Side-chain replacements in a minibinder against ribosome-binding factor A

A tyrosine on a strand, the only one in the site, marked the binding surface of ribosome-binding factor A from Saccharophagus degradans. The site also included several aspartates and a helix with a nonpolar face.

Target sequence: MPREFFRSDRIADAIQRSLARVIQTEVRDPRLGLVNINSVDVTRDLSIAKVYVTVVGAKEESESEVAVKVLNKAAGFLRNVIAKELTMRSAPRLSFFYDRTAVQGQNLSNLIDRAVAADKQRSEDEGE

Starting binder, 81 residues in four helices: SPPYTLADLMEEALEEEKPEEAISVLERATKNWVRDPEVKEDAEARIRYFRRQLHRVETQEDLEELLEELRELFEELKRQQ

Predicted structure:
Amino acid sequence: MPREFFRSDRIADAIQRSLARVIQTEVRDPRLGLVNINSVDVTRDLSIAKVYVTVVGAKEESESEVAVKVLNKAAGFLRNVIAKELTMRSAPRLSFFYDRTAVQGQNLSNLIDRAVAADKQRSEDEGE
Amino acid sequence: SPPYTLADLMEEALEEEKPEEAISVLERATKNWVRDPEVKEDAEARIRYFRRQLHRVETQEDLEELLEELRELFEELKRQQ
């Protein structure tokens, strides 16, 4: 468990862990691609949950705008499902945004993959 | 040129003040270096907390505090190797 100093952080974590599955199982809009839930930020008064998403395969924000609009149209429904699943009397209202902090491009992923391979090679050389 | 390690990528991300990149490195280090499931779950929860902080960074001081916390987690993950 993270060090959570506020109830809002605990609620944010709970929503984040359940929301991807809830969206996958409960939202049947063909315009909605595969969505990643990158973070959830709940206000201190617990009234709003800001949900930052990306769409698998989307290259630009404009490609994600349709998905964000679909999710925001479903927000009231999704709020009710989340409230029931988490046993909350009153869940925060959900608001979906494109995550502008998302890591760009294939280049970083490739560099990380190469770094993992390099770490394994050095460990094998040193360990044995 | 010699291949970069995860430690090299982490140091570069911290020097360039790119917390999103540092978090990506932490995610991979957690997956590949941590064997204990409880330690792994704790690291993953801390990373989710850090991603929330990304959207709350407003000042240079906020950024520097976040970067220091990311560095600390990386050092802890290195000890799990």

All structures and binding effects here were model predictions, and experiments might show otherwise. Each variant was built on and compared with the reference, meaning the best design up to that point.

(1) When Y4E/R28A was introduced into the starting binder, predicted binding improved. On binder helix 2, R28 had formed a salt bridge with target D113 and lain against I112 and V116, which alanine only grazed. Binder loop position 4 made marginal contact before and after. Removing a bulky charge from beside nonpolar residues may have outweighed the lost bridge, but neither replacement was tested alone. Both were carried forward.

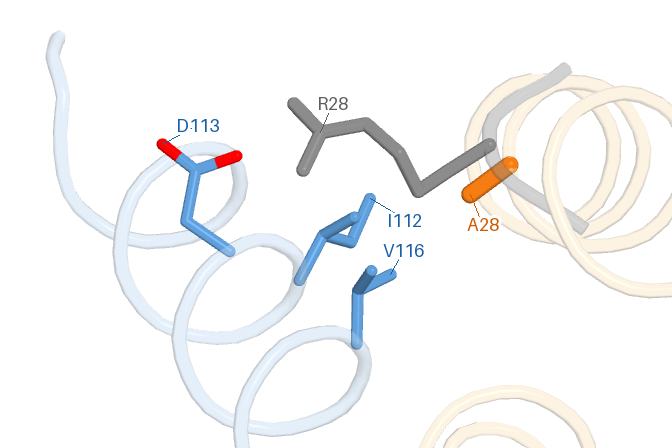
R28A beside target I112, D113 and V116, with the old side chain in gray, the new one in orange and target residues in blue. Only one of the repeated predictions is pictured each time, with dashes for its possible hydrogen bonds; a bond that most other predictions lack is treated as absent in the text.

(2) The R46D variant was predicted to bind about as well as the reference. R46, on binder helix 3, had no stable partner, and aspartate only brushed target M1, R3 and F5. Binder Y49 and E76 picked up contacts with target R3 and M1, respectively, to no evident benefit. R46 was retained.

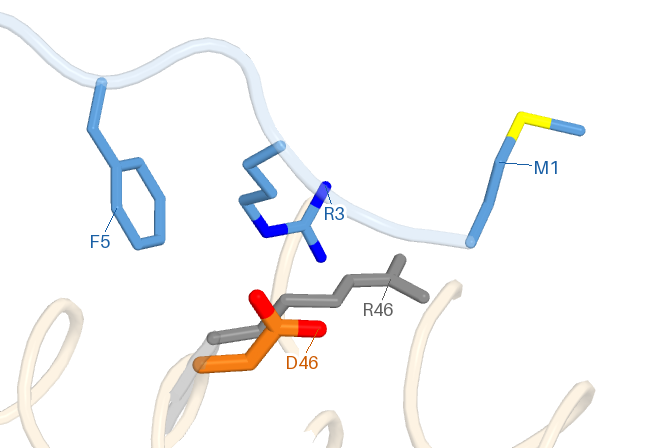
R46D with target M1, R3 and F5.

(3) The complex bearing L9F/F50E was modelled as looser than the reference complex. On binder helix 1, L9 had rested on target L111 and I112, whereas phenylalanine met L108 and I112. E50, on helix 3, scarcely reached target R3. Binder E21 lost target L108, and binder H55 traded contact with T101 for a hydrogen bond to D99. The larger ring may have shifted the fit, though F50E could have contributed. The pair was dropped.

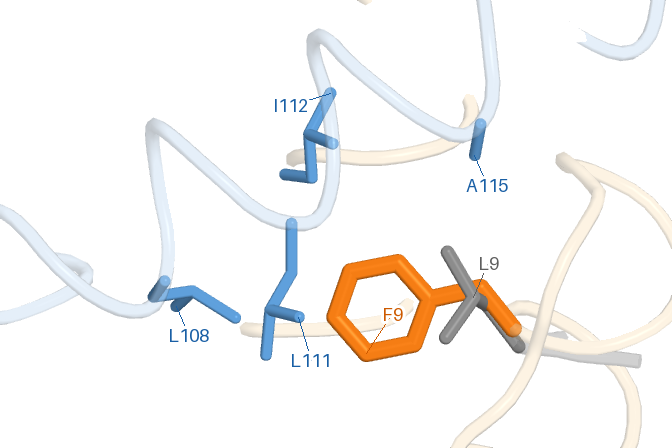
L9F with target L108, L111, I112 and A115.

(4) Variant E4L, assessed against the target, showed essentially no change in computed affinity. Glutamate and leucine alike only skimmed target A115, suggesting that this loop position was too peripheral for charge or hydrophobicity to matter. The reference kept E4.

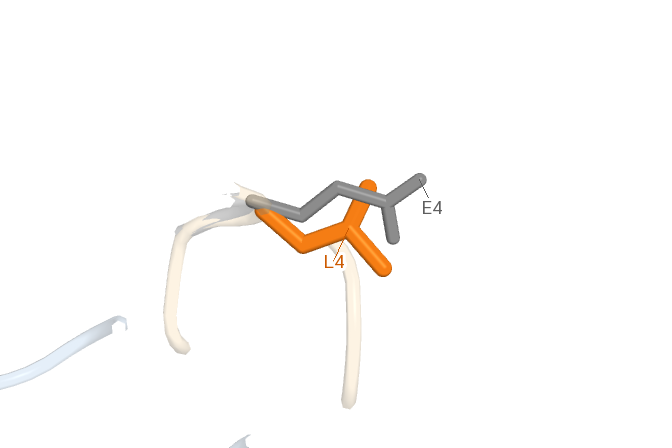
E4L, with no target residue near enough to be drawn.

(5) Predicted affinity after S24M: improved. The small serine on binder helix 2 had hardly reached target V103, L108 and I112. Methionine settled against all three and S109, while binder H55 gained a hydrogen bond to target D99. A long, flexible, nonpolar side chain probably covered hydrophobic surface that serine had left open. This variant became the reference.

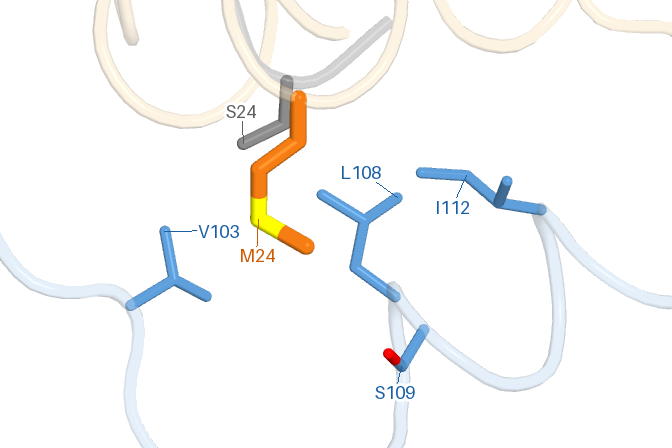
S24M with target V103, L108, S109 and I112.

(6) With E20A introduced into the reference, modelled binding strengthened. E20, on binder helix 2, had leaned on target V103, while alanine made only light contact with V103 and T101. Binder E21 now met V103, and binder R52 gained a salt bridge to target D13 and contact with D41. Trimming the glutamate may have let the wider interface seat better. A20 was carried forward.

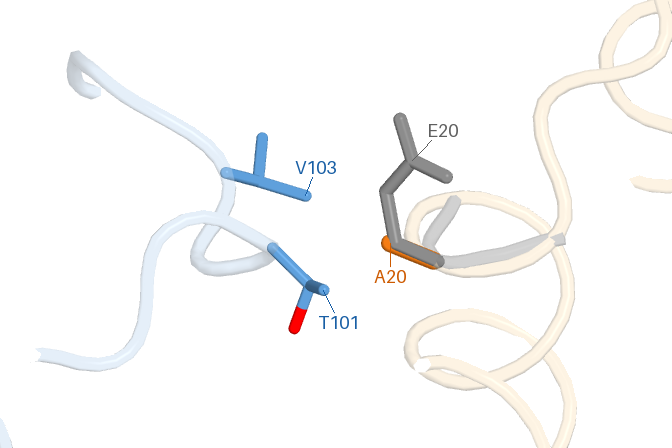
E20A with target T101 and V103.

(7) The V25F/L54T variant was expected to bind far worse. On binder helix 2, phenylalanine pressed against target L108 and I112, where valine had only grazed I112. On helix 3, threonine gave up most of leucine's contact with target T101. Despite new contacts at binder P3 and R51, binder L6 and L9 both lost target I112, and L6 also lost V116. The ring possibly crowded out helix 1, but the replacements were not separated. Neither was kept.

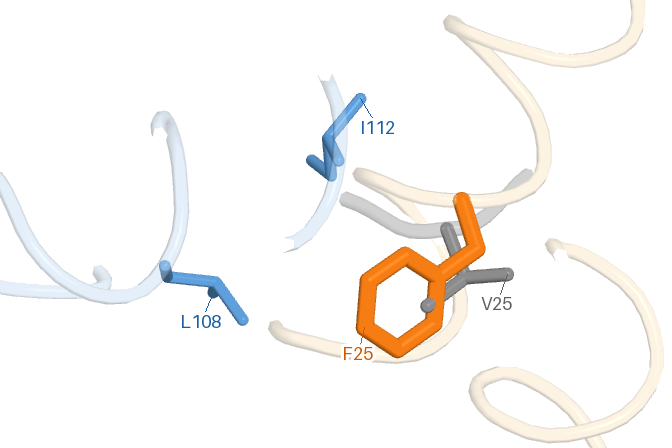
V25F with target L108 and I112.

(8) The complex formed with M24E/V25I was predicted to be looser. Glutamate kept methionine's contacts with target V103 and L108 but lost S109 and I112, while binder I25 moved onto I112. Placing a carboxylate on a largely nonpolar patch was a plausible cost, although added bulk at position 25 could also have mattered. The reference stood.

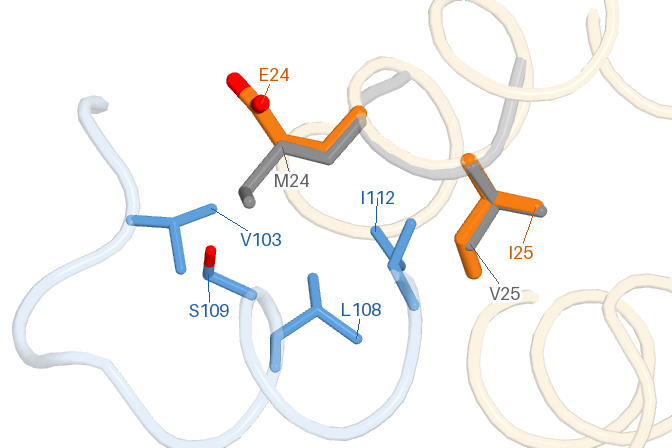
M24E/V25I with target V103, L108, S109 and I112.

(9) Variant R56K/E69M registered a loss in predicted affinity. Lysine preserved the salt bridge from binder helix 3 to target D41, but methionine on helix 4 gave up the bridge to target R3 and merely brushed M1. Binder R52 lost its links to target D13 and D41, while binder R48 gained contact with Q16 and R17. Reduced charge pairing was a likely cause, though it could not be assigned to one replacement. Both were set aside.

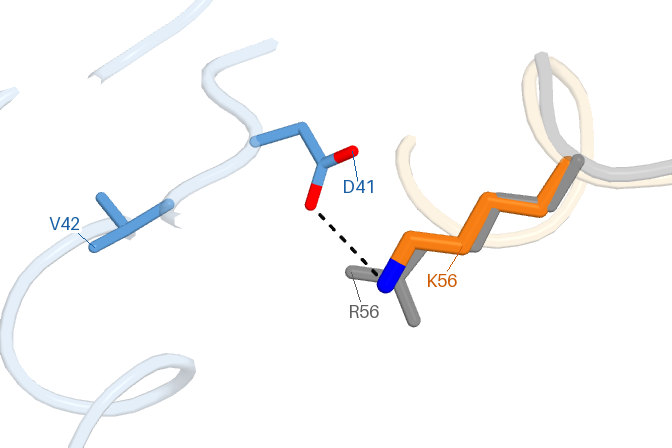
R56K with target D41 and V42.

(10) Computed affinity after H55Y: greatly reduced. Histidine on binder helix 3 had sat against target Y52 and T101. Tyrosine kept both, added S39 and D99, and hydrogen-bonded to D99 and T101. Elsewhere, however, binder E21 lost target V103, M24 lost target S109, and R52 lost its bridge to target D13. The larger ring seemed to gain local contacts at the expense of the overall fit. H55 stayed.

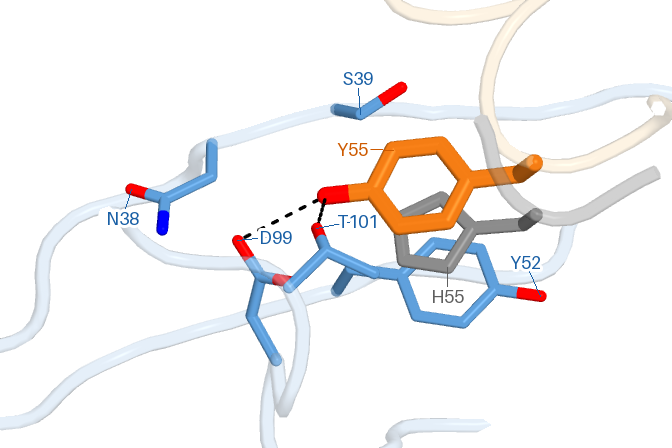
H55Y with target N38, S39, Y52, D99 and T101.

(11) When P3D/E4W was introduced, predicted binding was left essentially unchanged. Aspartate just reached target R114, where proline had no lasting contact, and tryptophan only skimmed target L111 and A115. Even a large aromatic side chain found little to hold from this binder loop. The pair was not adopted.

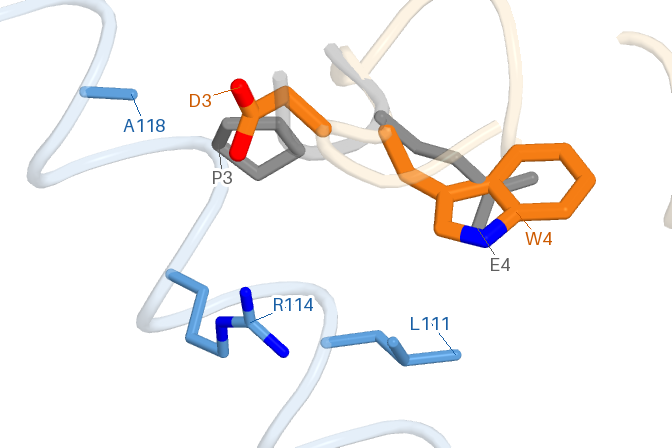
P3D/E4W with target L111, R114 and A118.

(12) The M24L variant bound about the same in the model. Leucine stayed against target V103 and L108 without methionine's contacts to S109 and I112. A sizeable nonpolar side chain covering the first two was apparently sufficient. M24 remained in the reference.

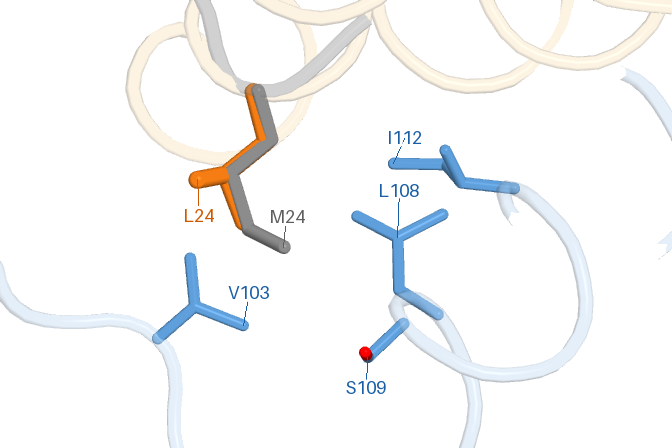
M24L with target V103, L108, S109 and I112.

(13) The complex bearing R48K was computed to be looser than the reference complex. Lysine on binder helix 3 still paired with target D13, but its charge lay near the like-charged target R17. Binder R52 also lost its bridge to D13, while binder L9 gained target L108. Conserving charge was not enough, perhaps because arginine's broader end group placed that charge better. R48 was retained.

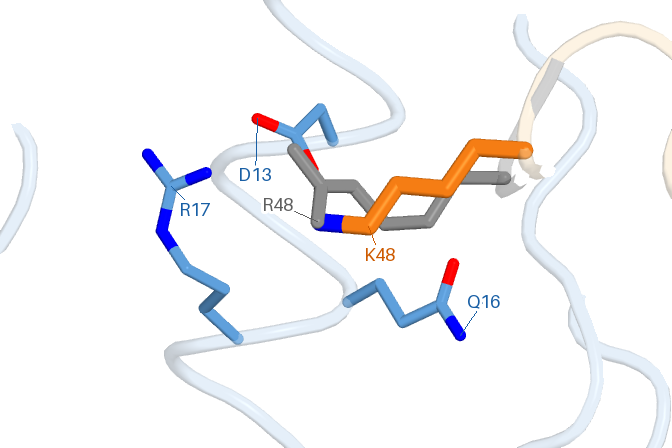
R48K with target D13, Q16 and R17.

(14) Variant F50H gave no appreciable change in predicted affinity. Neither ring made lasting contact with the target from this position on binder helix 3, and an added contact between binder L9 and target L108 brought no evident advantage. The reference was unchanged.

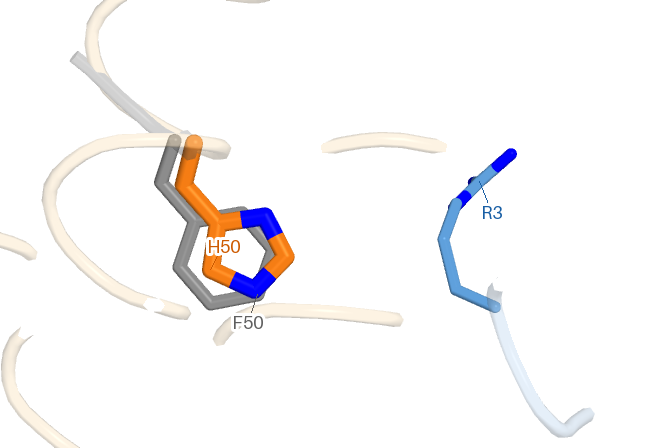
F50H with target R3.

(15) Expected affinity after R52N: sharply reduced. From binder helix 3, arginine had bridged to target D9 and D13 and lain along A12, V40 and D41. The shorter, neutral asparagine kept only the D41 contact, and binder Y49 lost target F5. This acidic region appeared to need arginine's reach and positive charge. The replacement was discarded.

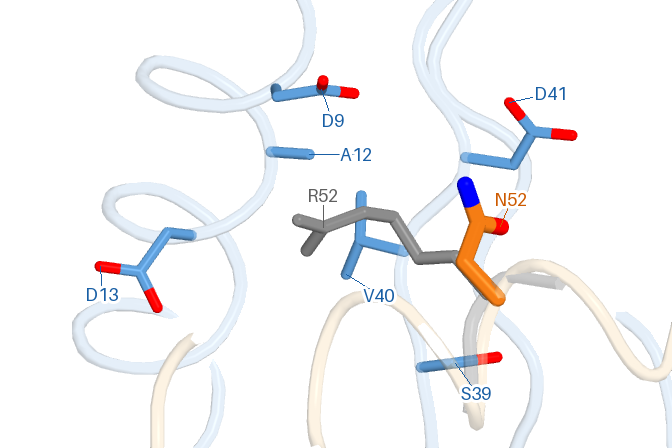
R52N with target D9, A12, D13, S39, V40 and D41.

(16) Introducing M24A into the reference greatly weakened predicted binding. Methionine's coverage of target V103, L108, S109 and I112 shrank to glancing contact with L108 and I112, and binder L6 also came away from I112. Together with the serine and leucine results, this pointed to a need for nonpolar bulk at position 24. Methionine was kept.

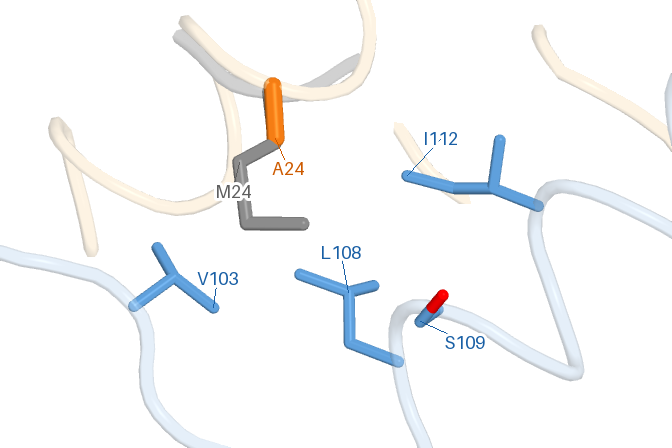
M24A with target V103, L108, S109 and I112.

(17) The L9Y/R48K variant was predicted to bind much worse. Tyrosine met target L108, L111 and A115 but left I112, as did binder L6. Lysine again sat near target R17, and binder R52 again lost its bridge to target D13. Since R48K alone had cost less, the tyrosine probably added a penalty by disturbing the fit of helix 1. Neither replacement was carried forward.

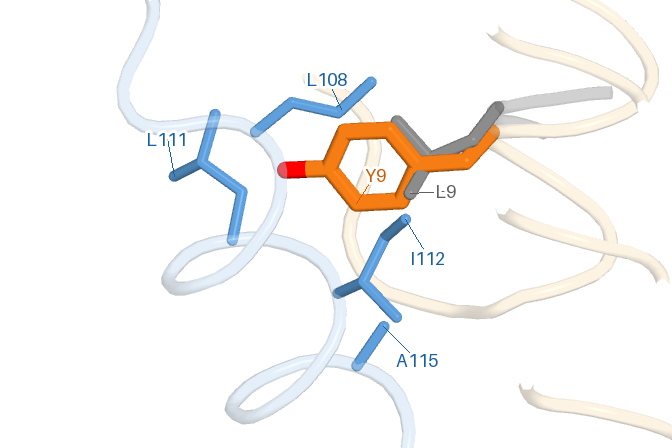
L9Y with target L108, L111, I112 and A115.

(18) The complex bearing F50Y was modelled as about as tight as the reference complex. Tyrosine, like phenylalanine and histidine, found no stable target partner, so its hydroxyl presumably had little to contribute. Binder L9 once more gained target L108 without apparent effect. F50 stayed.

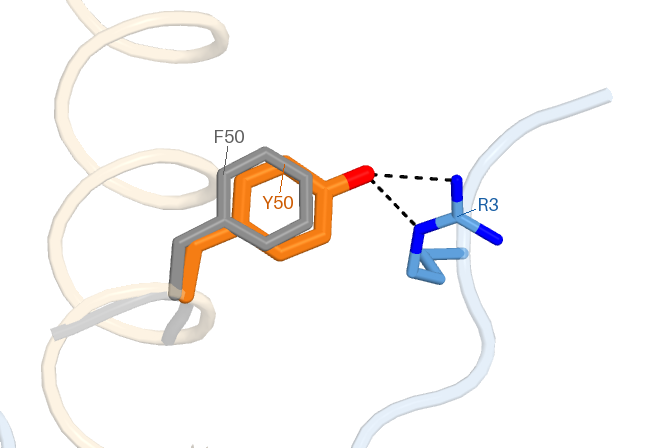
F50Y with target R3.

The best design overall was variant 6, carrying Y4E/E20A/S24M/R28A. It was predicted to bind far better than the start, and its interface was modelled with confidence.

Final sequence: SPPETLADLMEEALEEEKPAEAIMVLEAATKNWVRDPEVKEDAEARIRYFRRQLHRVETQEDLEELLEELRELFEELKRQQ

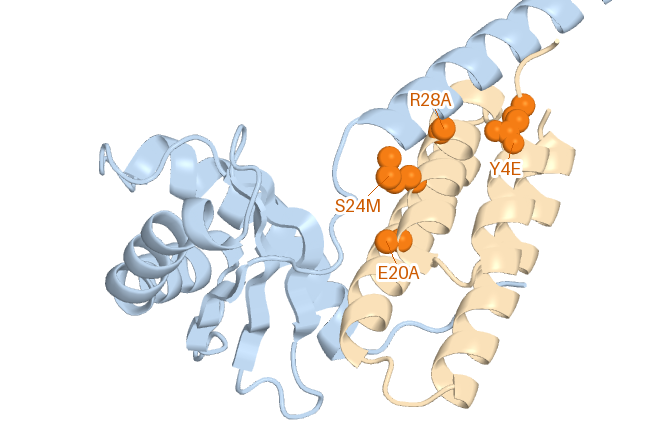
The whole final complex, with the target in pale blue, the binder in pale orange and side chains that differ from the start as orange spheres.

Against the target's nonpolar face, the predictions favored aliphatic side chains. Binder L6 and L9 covered target L111, I112, A115 and V116, and methionine or leucine at binder position 24 covered V103 and L108. Nearby, alanine was preferred to glutamate at binder position 20, while alanine at 28 was supported only in combination with Y4E.

Against the acidic region, the predictions favored arginine at binder positions 48 and 52, with R48 bridging to target D13 and R52 to both D9 and D13. Every variant that lost the bridge from R52 to D13 fared worse. Binder R56 and E69, paired with target D41 and R3, also appeared worth keeping, though they were only replaced together. Histidine at binder position 55 suited the space beside target Y52 and T101, and binder positions 3, 4, 46 and 50 offered little evident leverage.

The predictions argued against a small side chain at binder position 24, lysine at 48, a short neutral residue at 52 and tyrosine at 55. On the weaker evidence of paired replacements, they also disfavored glutamate at 24 and aromatic rings at 9 or 25, where new local contacts came with losses elsewhere in the interface.